The target is an HTH arsR-type domain-containing protein.

Target sequence: MKTNHLESAKVFKAFCDETRLAILEMLQSGEKCACVLLEEVEVGQSTLSHHMKILLESGVISARKEGKWTYYSINEQGRKRALGLLQAITETPMLTGEADEKCCEKESVL

Starting antibody Fv, numbered sequentially along each chain: VH: DVQLKQSGSSLVQPSQSLSVTCTVSGFSLTDYDVHWVRQSPGKGLEWLGVIWDDGRTGYNAAFISRLSITKDNSKSQVFFKMNSLQARDTAIYYCARAGDSVYTRRLAAYWGQGTSVTVSS VL: DIQVTQTPSSLSASLGGKVTITCKTSQDIGISLAWYQHKPGKGPRLLIHYAANLNPGIPSRFSGSGSGRDYSFSISNLEPEDIATYYCLQHTKSATFGGGTKLEIK

Backbone model:
Amino acid sequence: MKTNHLESAKVFKAFCDETRLAILEMLQSGEKCACVLLEEVEVGQSTLSHHMKILLESGVISARKEGKWTYYSINEQGRKRALGLLQAITETPMLTGEADEKCCEKESVL
Amino acid sequence: DVQLKQSGSSLVQPSQSLSVTCTVSGFSLTDYDVHWVRQSPGKGLEWLGVIWDDGRTGYNAAFISRLSITKDNSKSQVFFKMNSLQARDTAIYYCARAGDSVYTRRLAAYWGQGTSVTVSS
Amino acid sequence: DIQVTQTPSSLSASLGGKVTITCKTSQDIGISLAWYQHKPGKGPRLLIHYAANLNPGIPSRFSGSGSGRDYSFSISNLEPEDIATYYCLQHTKSATFGGGTKLEIK
């Protein structure tokens, strides 16, 4: 295993939850403050904070502070990275020949 | 340090074969793909083919009838062989390792020094 | 086979300016298009992967966009080091370079 998937898995986490998908849909119309999100999604404040942390770590949303308020929006560069990630990890190019066989050559101790 | 060292320049007679060896260090051929690309005055860059970490190969359709890419993982060597060379095959031939990220794992990213090949009458 | 048409074949532009290069493909390739920079005496340098994503270490004055069959690549705030030939590469089933664009800066 040569590719580190830790950061890529954080990107996919943004999309693996019904509440986070709902939050993303809400942000399609523009940035929203935390209080609007909390009211609309109908979850507890600590639950919302957990979801926003995951969305921020994924890079698909951005946060900015203005005074005491935090505003969230879709991050266009993060969206482009997520699209690229999905395409890259699932590509199936045309190959020929036989793969190096490894699965049947485990030690006989088993 | 990732390095790809290619065998030196070649002067090839028309209709003969080209063999280039790419000797790699700083990584294992069981972990990375190796691409072959050439640069010619008439066409610029041309992708020729790839050998994947698992040993499967992919070829440019225009070259598949006369091109073979193989490797020896234990020797850290990739072998490029192209048959029936003509004047239009005069080019600089490169081997290149794929990148390290999920985005670049299937894209040429680290290049050998190039092998200048001249096909003369 | 997927054909790639890259335009223009050459460009001349001033320092600090902006240039745009276009690639068109004969089939829908989604976003499986990369952009490379090639300078004499060196191997090509990967700039952008999956149409719009900068490779690590590449300055943000390089950008890419597009999907489907039409793709654009731009360099803003041109610097002398940007003198090179630029290629797009489609890489869906096999790989095909565009014809290249030779950039001169004056």

Every structure and binding effect described here is a computational prediction, not a measurement.

The first trial changes heavy aspartate 31 to alanine, heavy glycine 55 to serine, light serine 32 to phenylalanine and light asparagine 53 to aspartate. Here's the takeaway: predicted binding deteriorates. Originally, light Ser32 hydrogen-bonds to target Gln87 and Glu91, and light Asn53 to the backbone of target Lys80 and Arg81. Phenylalanine cannot replace the serine's bonds, which may matter, but the variant has no reliable pose to inspect. The starting design remains the incumbent, the best so far.

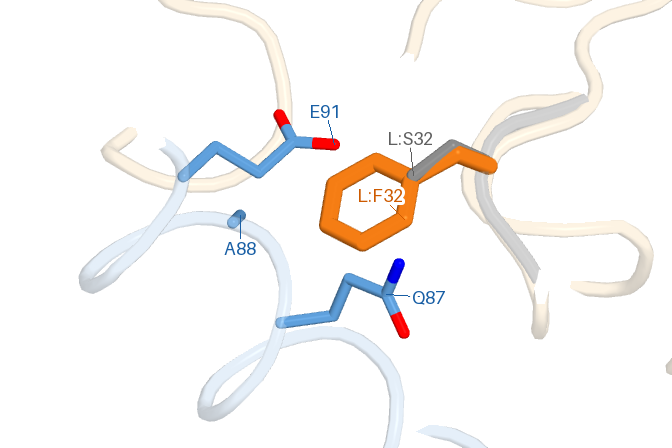
Light serine 32 to phenylalanine is overlaid on the earlier pose near target Gln87, Ala88 and Glu91, with the old side chain gray, the new orange and the target blue. Throughout, dashed lines are the polar contacts of just the one model drawn; the description keeps to bonds found in a majority of the models.

Changing heavy tyrosine 59 to serine and light lysine 93 to tyrosine is roughly neutral for predicted affinity. Heavy 59 gives up only a glancing contact with target Thr96. Light 93 loses a hydrogen bond to target Thr92 but keeps its backbone-to-backbone bond with target Met94, which needs no particular side chain. Neither edit is kept.

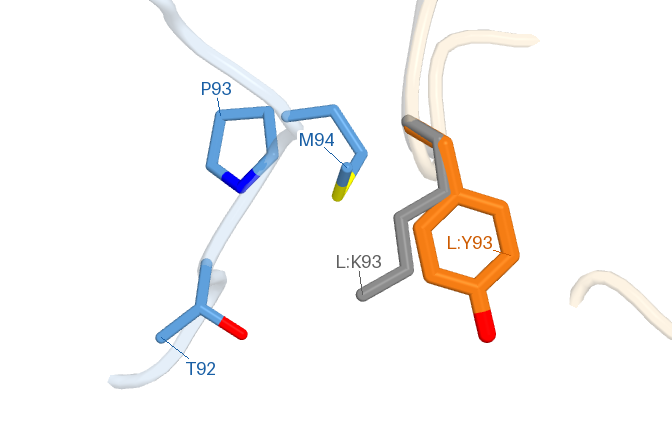
Light lysine 93 to tyrosine is shown beside target Thr92, Pro93 and Met94.

With heavy valine 102 to glutamate and heavy arginine 105 to aspartate, modelled binding is impaired. In the incumbent's third heavy loop, Val102 rests against target Leu85 and Ile89, and Arg105 hydrogen-bonds to target Thr3. The new pose is uncertain, but burying a charge against those hydrophobic helix residues is plausibly costly. The incumbent stays.

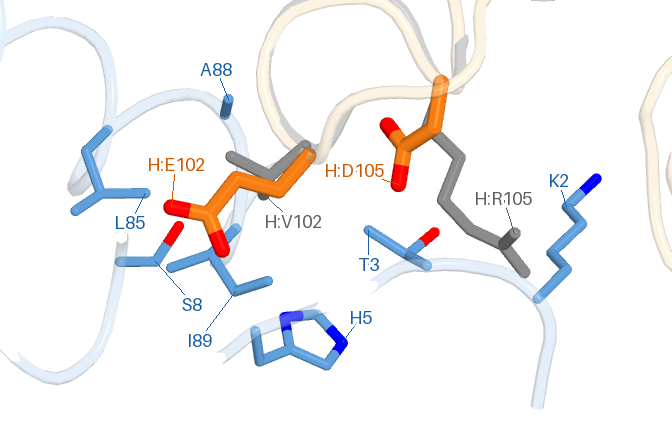
Heavy valine 102 to glutamate and arginine 105 to aspartate are overlaid on the earlier pose near target Thr3, Leu85 and Ile89.

For heavy glycine 55 to histidine with light tyrosine 50 to leucine, the takeaway is that computed binding deteriorates. Heavy Gly55 only grazes the target, whereas light Tyr50 lies along target Gly84, Gln87, Ala88 and Glu91 and hydrogen-bonds to that glutamate. Losing its ring and hydroxyl seems the likelier cause, though no dependable pose confirms this. Both edits are dropped.

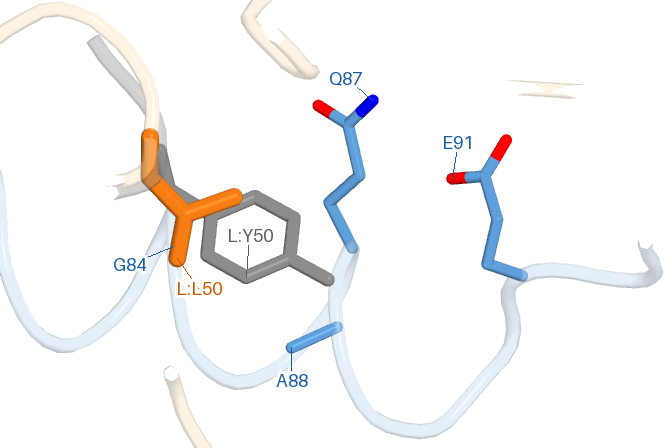
Light tyrosine 50 to leucine appears with target Gly84, Gln87, Ala88 and Glu91.

Changing heavy tyrosine 32 to tryptophan and heavy aspartate 53 to glycine is about neutral for expected affinity. Heavy Tyr32 leans on target Lys2, and heavy Asp53 just brushes target Asp100. Another aromatic ring might serve equally well against the lysine, but the new contacts are unresolved. The incumbent stands.

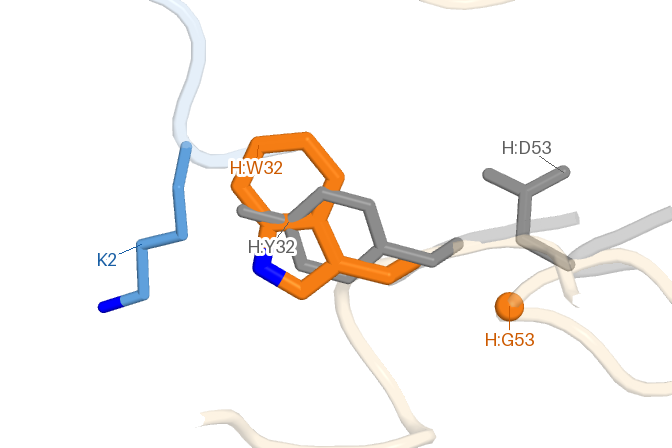
Heavy tyrosine 32 to tryptophan and aspartate 53 to glycine are drawn with target Lys2.

With heavy aspartate 54 to leucine and light histidine 91 to lysine, predicted binding is essentially unchanged. Heavy 54 loses its packing against target Ala99 and its backbone bond with target Asp100, while light 91 stays marginal near target Glu91. This suggests that the far stretch of the target's loop contributes little. Neither edit is adopted.

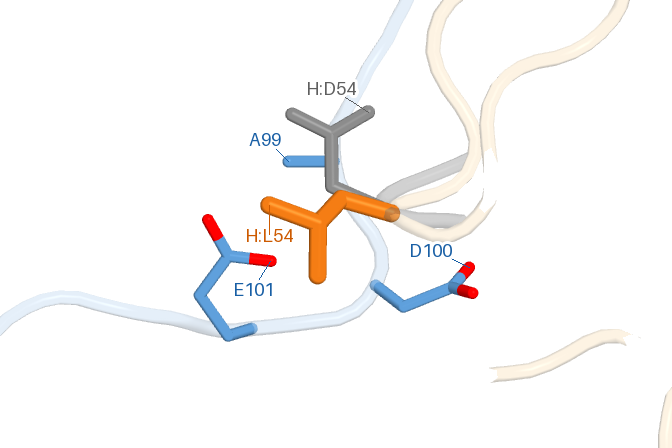
Heavy aspartate 54 to leucine is shown near target Ala99, Asp100 and Glu101.

The next trial changes heavy aspartate 31 to tyrosine, heavy aspartate 100 to leucine, heavy arginine 105 to isoleucine and light serine 32 to lysine. The takeaway: modelled binding deteriorates. The three original heavy residues sit by target Lys2 and Thr3, and isoleucine cannot reproduce the arginine's hydrogen bond. Lysine may also be too long for the serine's place beside target Gln87 and Glu91. Without a trustworthy pose, both ideas are tentative. The incumbent stays.

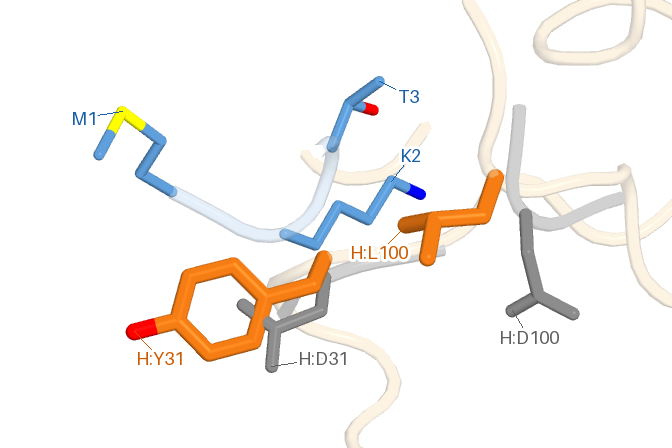
Heavy aspartate 31 to tyrosine and aspartate 100 to leucine are overlaid on the earlier pose beside target Met1, Lys2 and Thr3.

Changing heavy aspartate 33 to tyrosine and heavy threonine 57 to histidine enhances predicted affinity. Heavy Asp33 has no consistent contact, but the tyrosine reaches target Met1, offering an aromatic face that suits methionine. Heavy His57 keeps only the backbone-to-backbone bond among the threonine's bonds to target Thr96. Elsewhere, heavy Asp31 gains a salt bridge with target Lys2 and heavy Trp52 engages target Met94, while contacts with target Ala99 and Asp100 lapse. The new packing may drive the gain, though neither edit is tested alone. This variant becomes the incumbent.

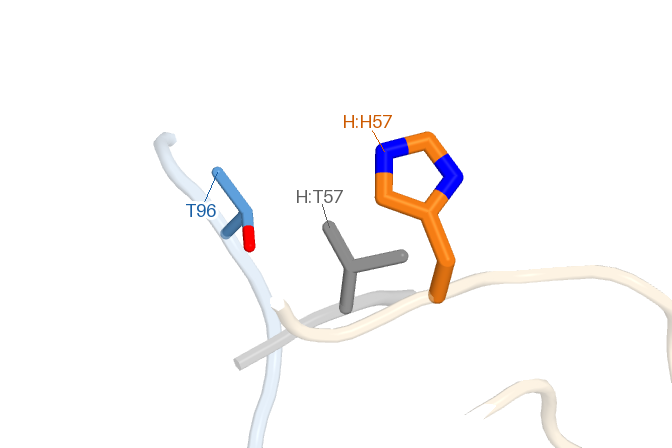
Heavy threonine 57 to histidine appears beside target Thr96.

With heavy arginine 105 to phenylalanine, heavy arginine 106 to valine, light isoleucine 31 to threonine and light serine 32 to tyrosine, computed binding is impaired. In the incumbent, heavy Arg106 lies against target Glu91 and Met94 and hydrogen-bonds to the backbone of target Thr92. Valine lacks that reach and polarity, and the light edits may disturb contacts with target Leu83, Gln87 and Glu91. No reliable pose separates these possibilities, and all four edits are dropped.

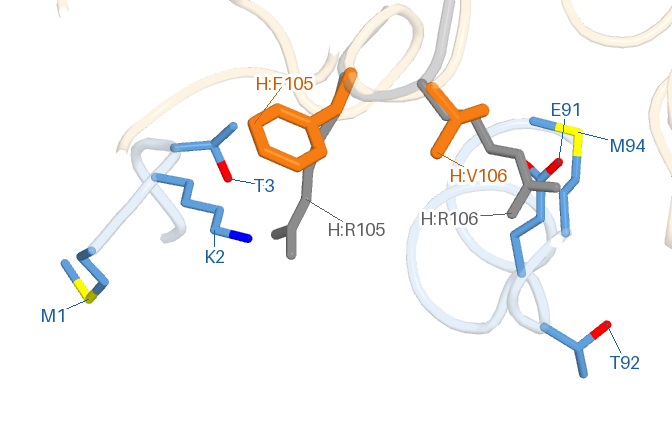
Heavy arginine 106 to valine and arginine 105 to phenylalanine are drawn with target Met1, Thr3, Glu91, Thr92 and Met94.

Next come heavy arginine 105 to asparagine, light isoleucine 31 to leucine, light lysine 93 to glycine and light serine 94 to threonine. Here's the takeaway: predicted binding improves. Heavy Asn105 preserves the packing against target Met1 and adds a hydrogen bond to target Thr3, a natural role for a small amide. Light Leu31 still covers target Leu83 and Gln87, and its backbone now bonds to the latter. Light 93 and 94 remain peripheral. Heavy His35 also gains contact with target Met94, although the salt bridge to target Lys2 and one contact with target Lys80 disappear. The added contacts plausibly outweigh these losses, and all four edits enter the incumbent.

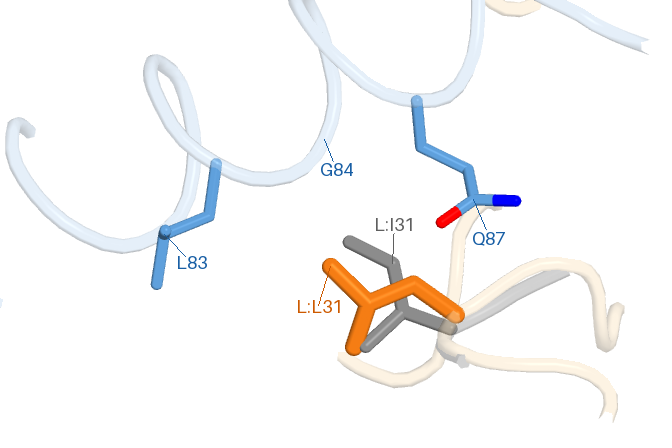
Light isoleucine 31 to leucine is shown with target Leu83, Gly84 and Gln87.

Changing heavy tryptophan 52 to leucine and light asparagine 53 to leucine greatly enhances modelled affinity. Heavy Leu52 holds target Leu95 but releases target Pro93. Light Leu53 meets both target Lys80 and Arg81, where the asparagine meets only Arg81; though charged, both have long hydrocarbon stems that can suit leucine. Heavy Tyr33 now reaches target Met94, and heavy Arg106 forms a salt bridge with target Glu91. Removing the bulky tryptophan may let the target's loop settle, but the edits share the credit, and both are carried forward.

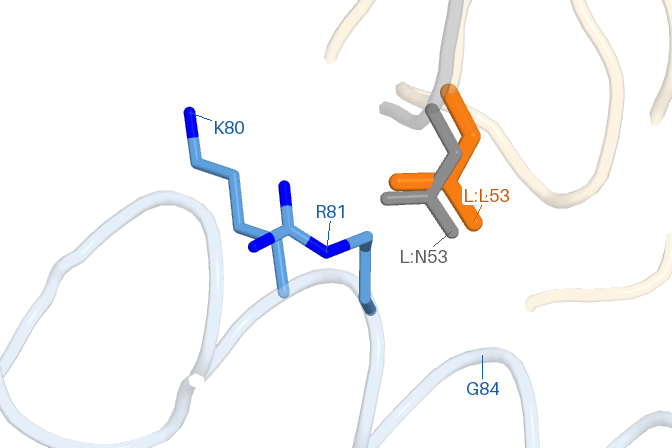
Light asparagine 53 to leucine appears beside target Lys80, Arg81 and Gly84.

With heavy arginine 56 to methionine and light glycine 30 to glutamate, expected binding is impaired. Heavy 56 contacts target Leu95 either way. Light Glu30 gains a hydrogen bond to target Gln87, but light Leu31 loses its backbone bond to the same residue. That exchange does not clearly explain the decline; glycine's flexibility or arginine's charge may matter. The incumbent stands.

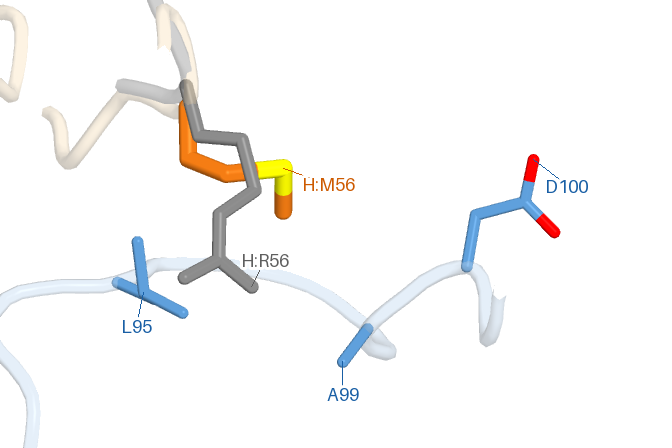
Heavy arginine 56 to methionine is drawn with target Leu95, Ala99 and Asp100.

For heavy arginine 106 to tyrosine with light tyrosine 50 to histidine, the takeaway is that predicted binding deteriorates sharply. Both new rings still touch the target, but target Glu91 loses its salt bridge from heavy 106 and its hydrogen bond from light 50. Bonds to target Thr92 and Thr3 also vanish, with some packing against target Met1 and Met94. Packing alone apparently cannot replace this polar network. Neither edit is kept.

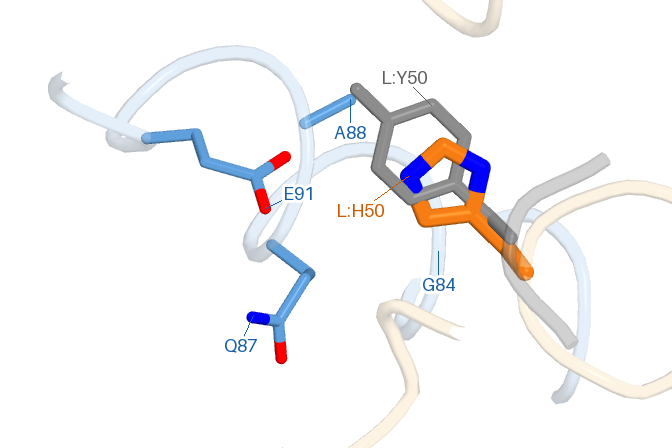
Light tyrosine 50 to histidine is shown against target Gly84, Gln87, Ala88 and Glu91.

Changing glycine 30 to leucine, tyrosine 50 to serine, leucine 53 to tryptophan and threonine 94 to serine, all in the light chain, greatly reduces computed affinity. Light 30 and 94 have only faint contacts to lose. Serine is probably too short to span target Gln87, Ala88 and Glu91 as light Tyr50 does, and tryptophan may crowd target Lys80 and Arg81, but the pose is too uncertain to tell. The incumbent stays.

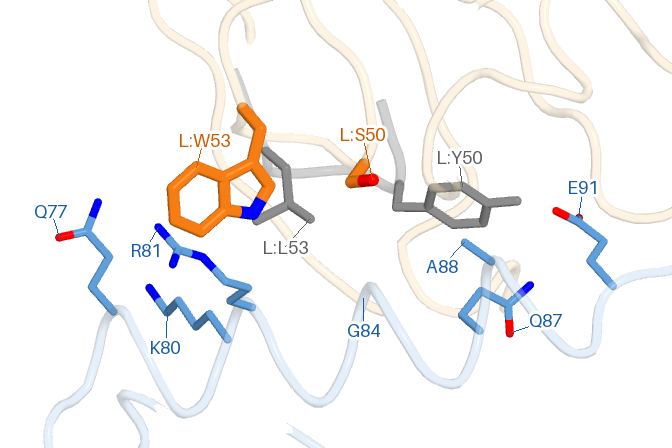
Light leucine 53 to tryptophan and tyrosine 50 to serine appear with target Lys80, Arg81, Gln87, Ala88 and Glu91.

With heavy tyrosine 33 to leucine, heavy histidine 57 to serine, light leucine 31 to serine and light glycine 93 to tyrosine, modelled binding is severely impaired. Heavy Leu33 keeps target Met1 but loses Met94, and heavy Ser57 drops the backbone bond with target Thr96. Light Ser31 leaves target Leu83 and merely skims Gln87, while light 93 stays marginal. Light Gly30 picks up a bond to target Gln87, but light His91 loses one to target Glu91. The losses probably accumulate, and the edits are discarded.

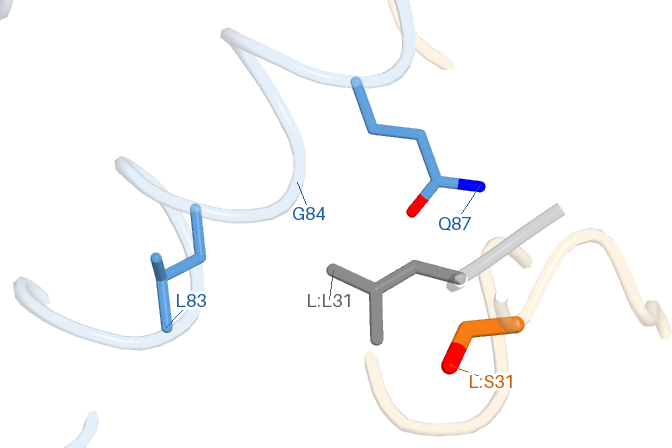
Light leucine 31 to serine is drawn near target Leu83, Gly84 and Gln87.

Here's the takeaway for heavy threonine 30 to aspartate with light serine 32 to tyrosine: predicted binding deteriorates sharply. Heavy Thr30 scarcely reaches target Met1, whereas light Ser32 bonds to target Gln87 and Glu91. No dependable pose emerges, but every variant enlarging this serine fares worse. That suggests a tight space, although other edits always accompany the change. The incumbent stands.

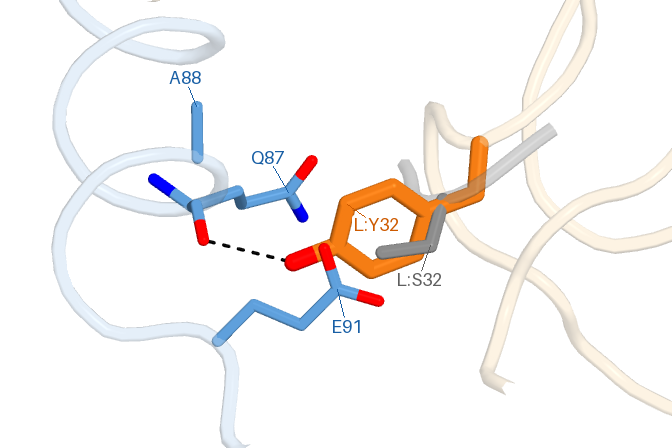
Light serine 32 to tyrosine is shown beside target Gln87, Ala88 and Glu91.

The best design overall carries heavy Tyr33, Leu52, His57 and Asn105 with light Leu31, Leu53, Gly93 and Thr94, and is predicted to bind far better than the start.

Final sequence: VH: DVQLKQSGSSLVQPSQSLSVTCTVSGFSLTDYYVHWVRQSPGKGLEWLGVILDDGRHGYNAAFISRLSITKDNSKSQVFFKMNSLQARDTAIYYCARAGDSVYTNRLAAYWGQGTSVTVSS VL: DIQVTQTPSSLSASLGGKVTITCKTSQDIGLSLAWYQHKPGKGPRLLIHYAALLNPGIPSRFSGSGSGRDYSFSISNLEPEDIATYYCLQHTGTATFGGGTKLEIK

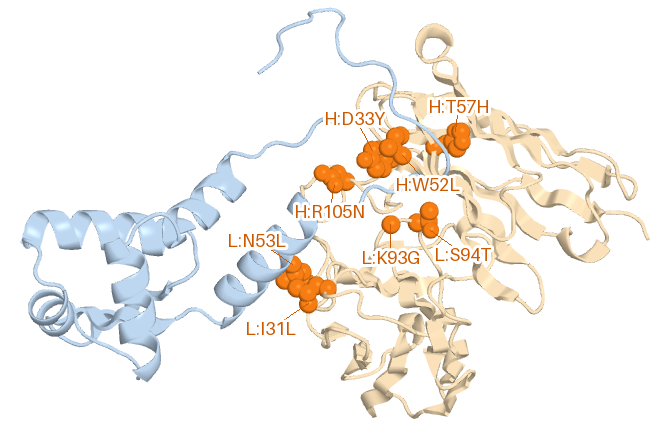
The whole final complex shows the target in pale blue and the binder in pale orange, with side chains that differ from the start as orange spheres.

Along the target's helix, the predictions favor aliphatic side chains: light Leu31 against target Leu83 and Gln87, light Leu53 against target Lys80 and Arg81, and heavy Val102 against target Leu85 and Ile89, beside the untested heavy Tyr103. Around target Glu91, they favor a small hydroxyl at light 32, a ring with a hydroxyl at light 50 and a long positive side chain at heavy 106. For the target's loops, they favor an aromatic at heavy 33 touching target Met1 and Met94, a compact polar residue at heavy 105 for target Thr3, leucine at heavy 52 on target Leu95, and a backbone bond from heavy 57 to target Thr96.

They disfavor enlarging light 32, replacing light Tyr50 or heavy Arg106, making light 31 small and polar, or placing a negative charge at heavy 102. Because every trial combines edits, each of these preferences remains an inference.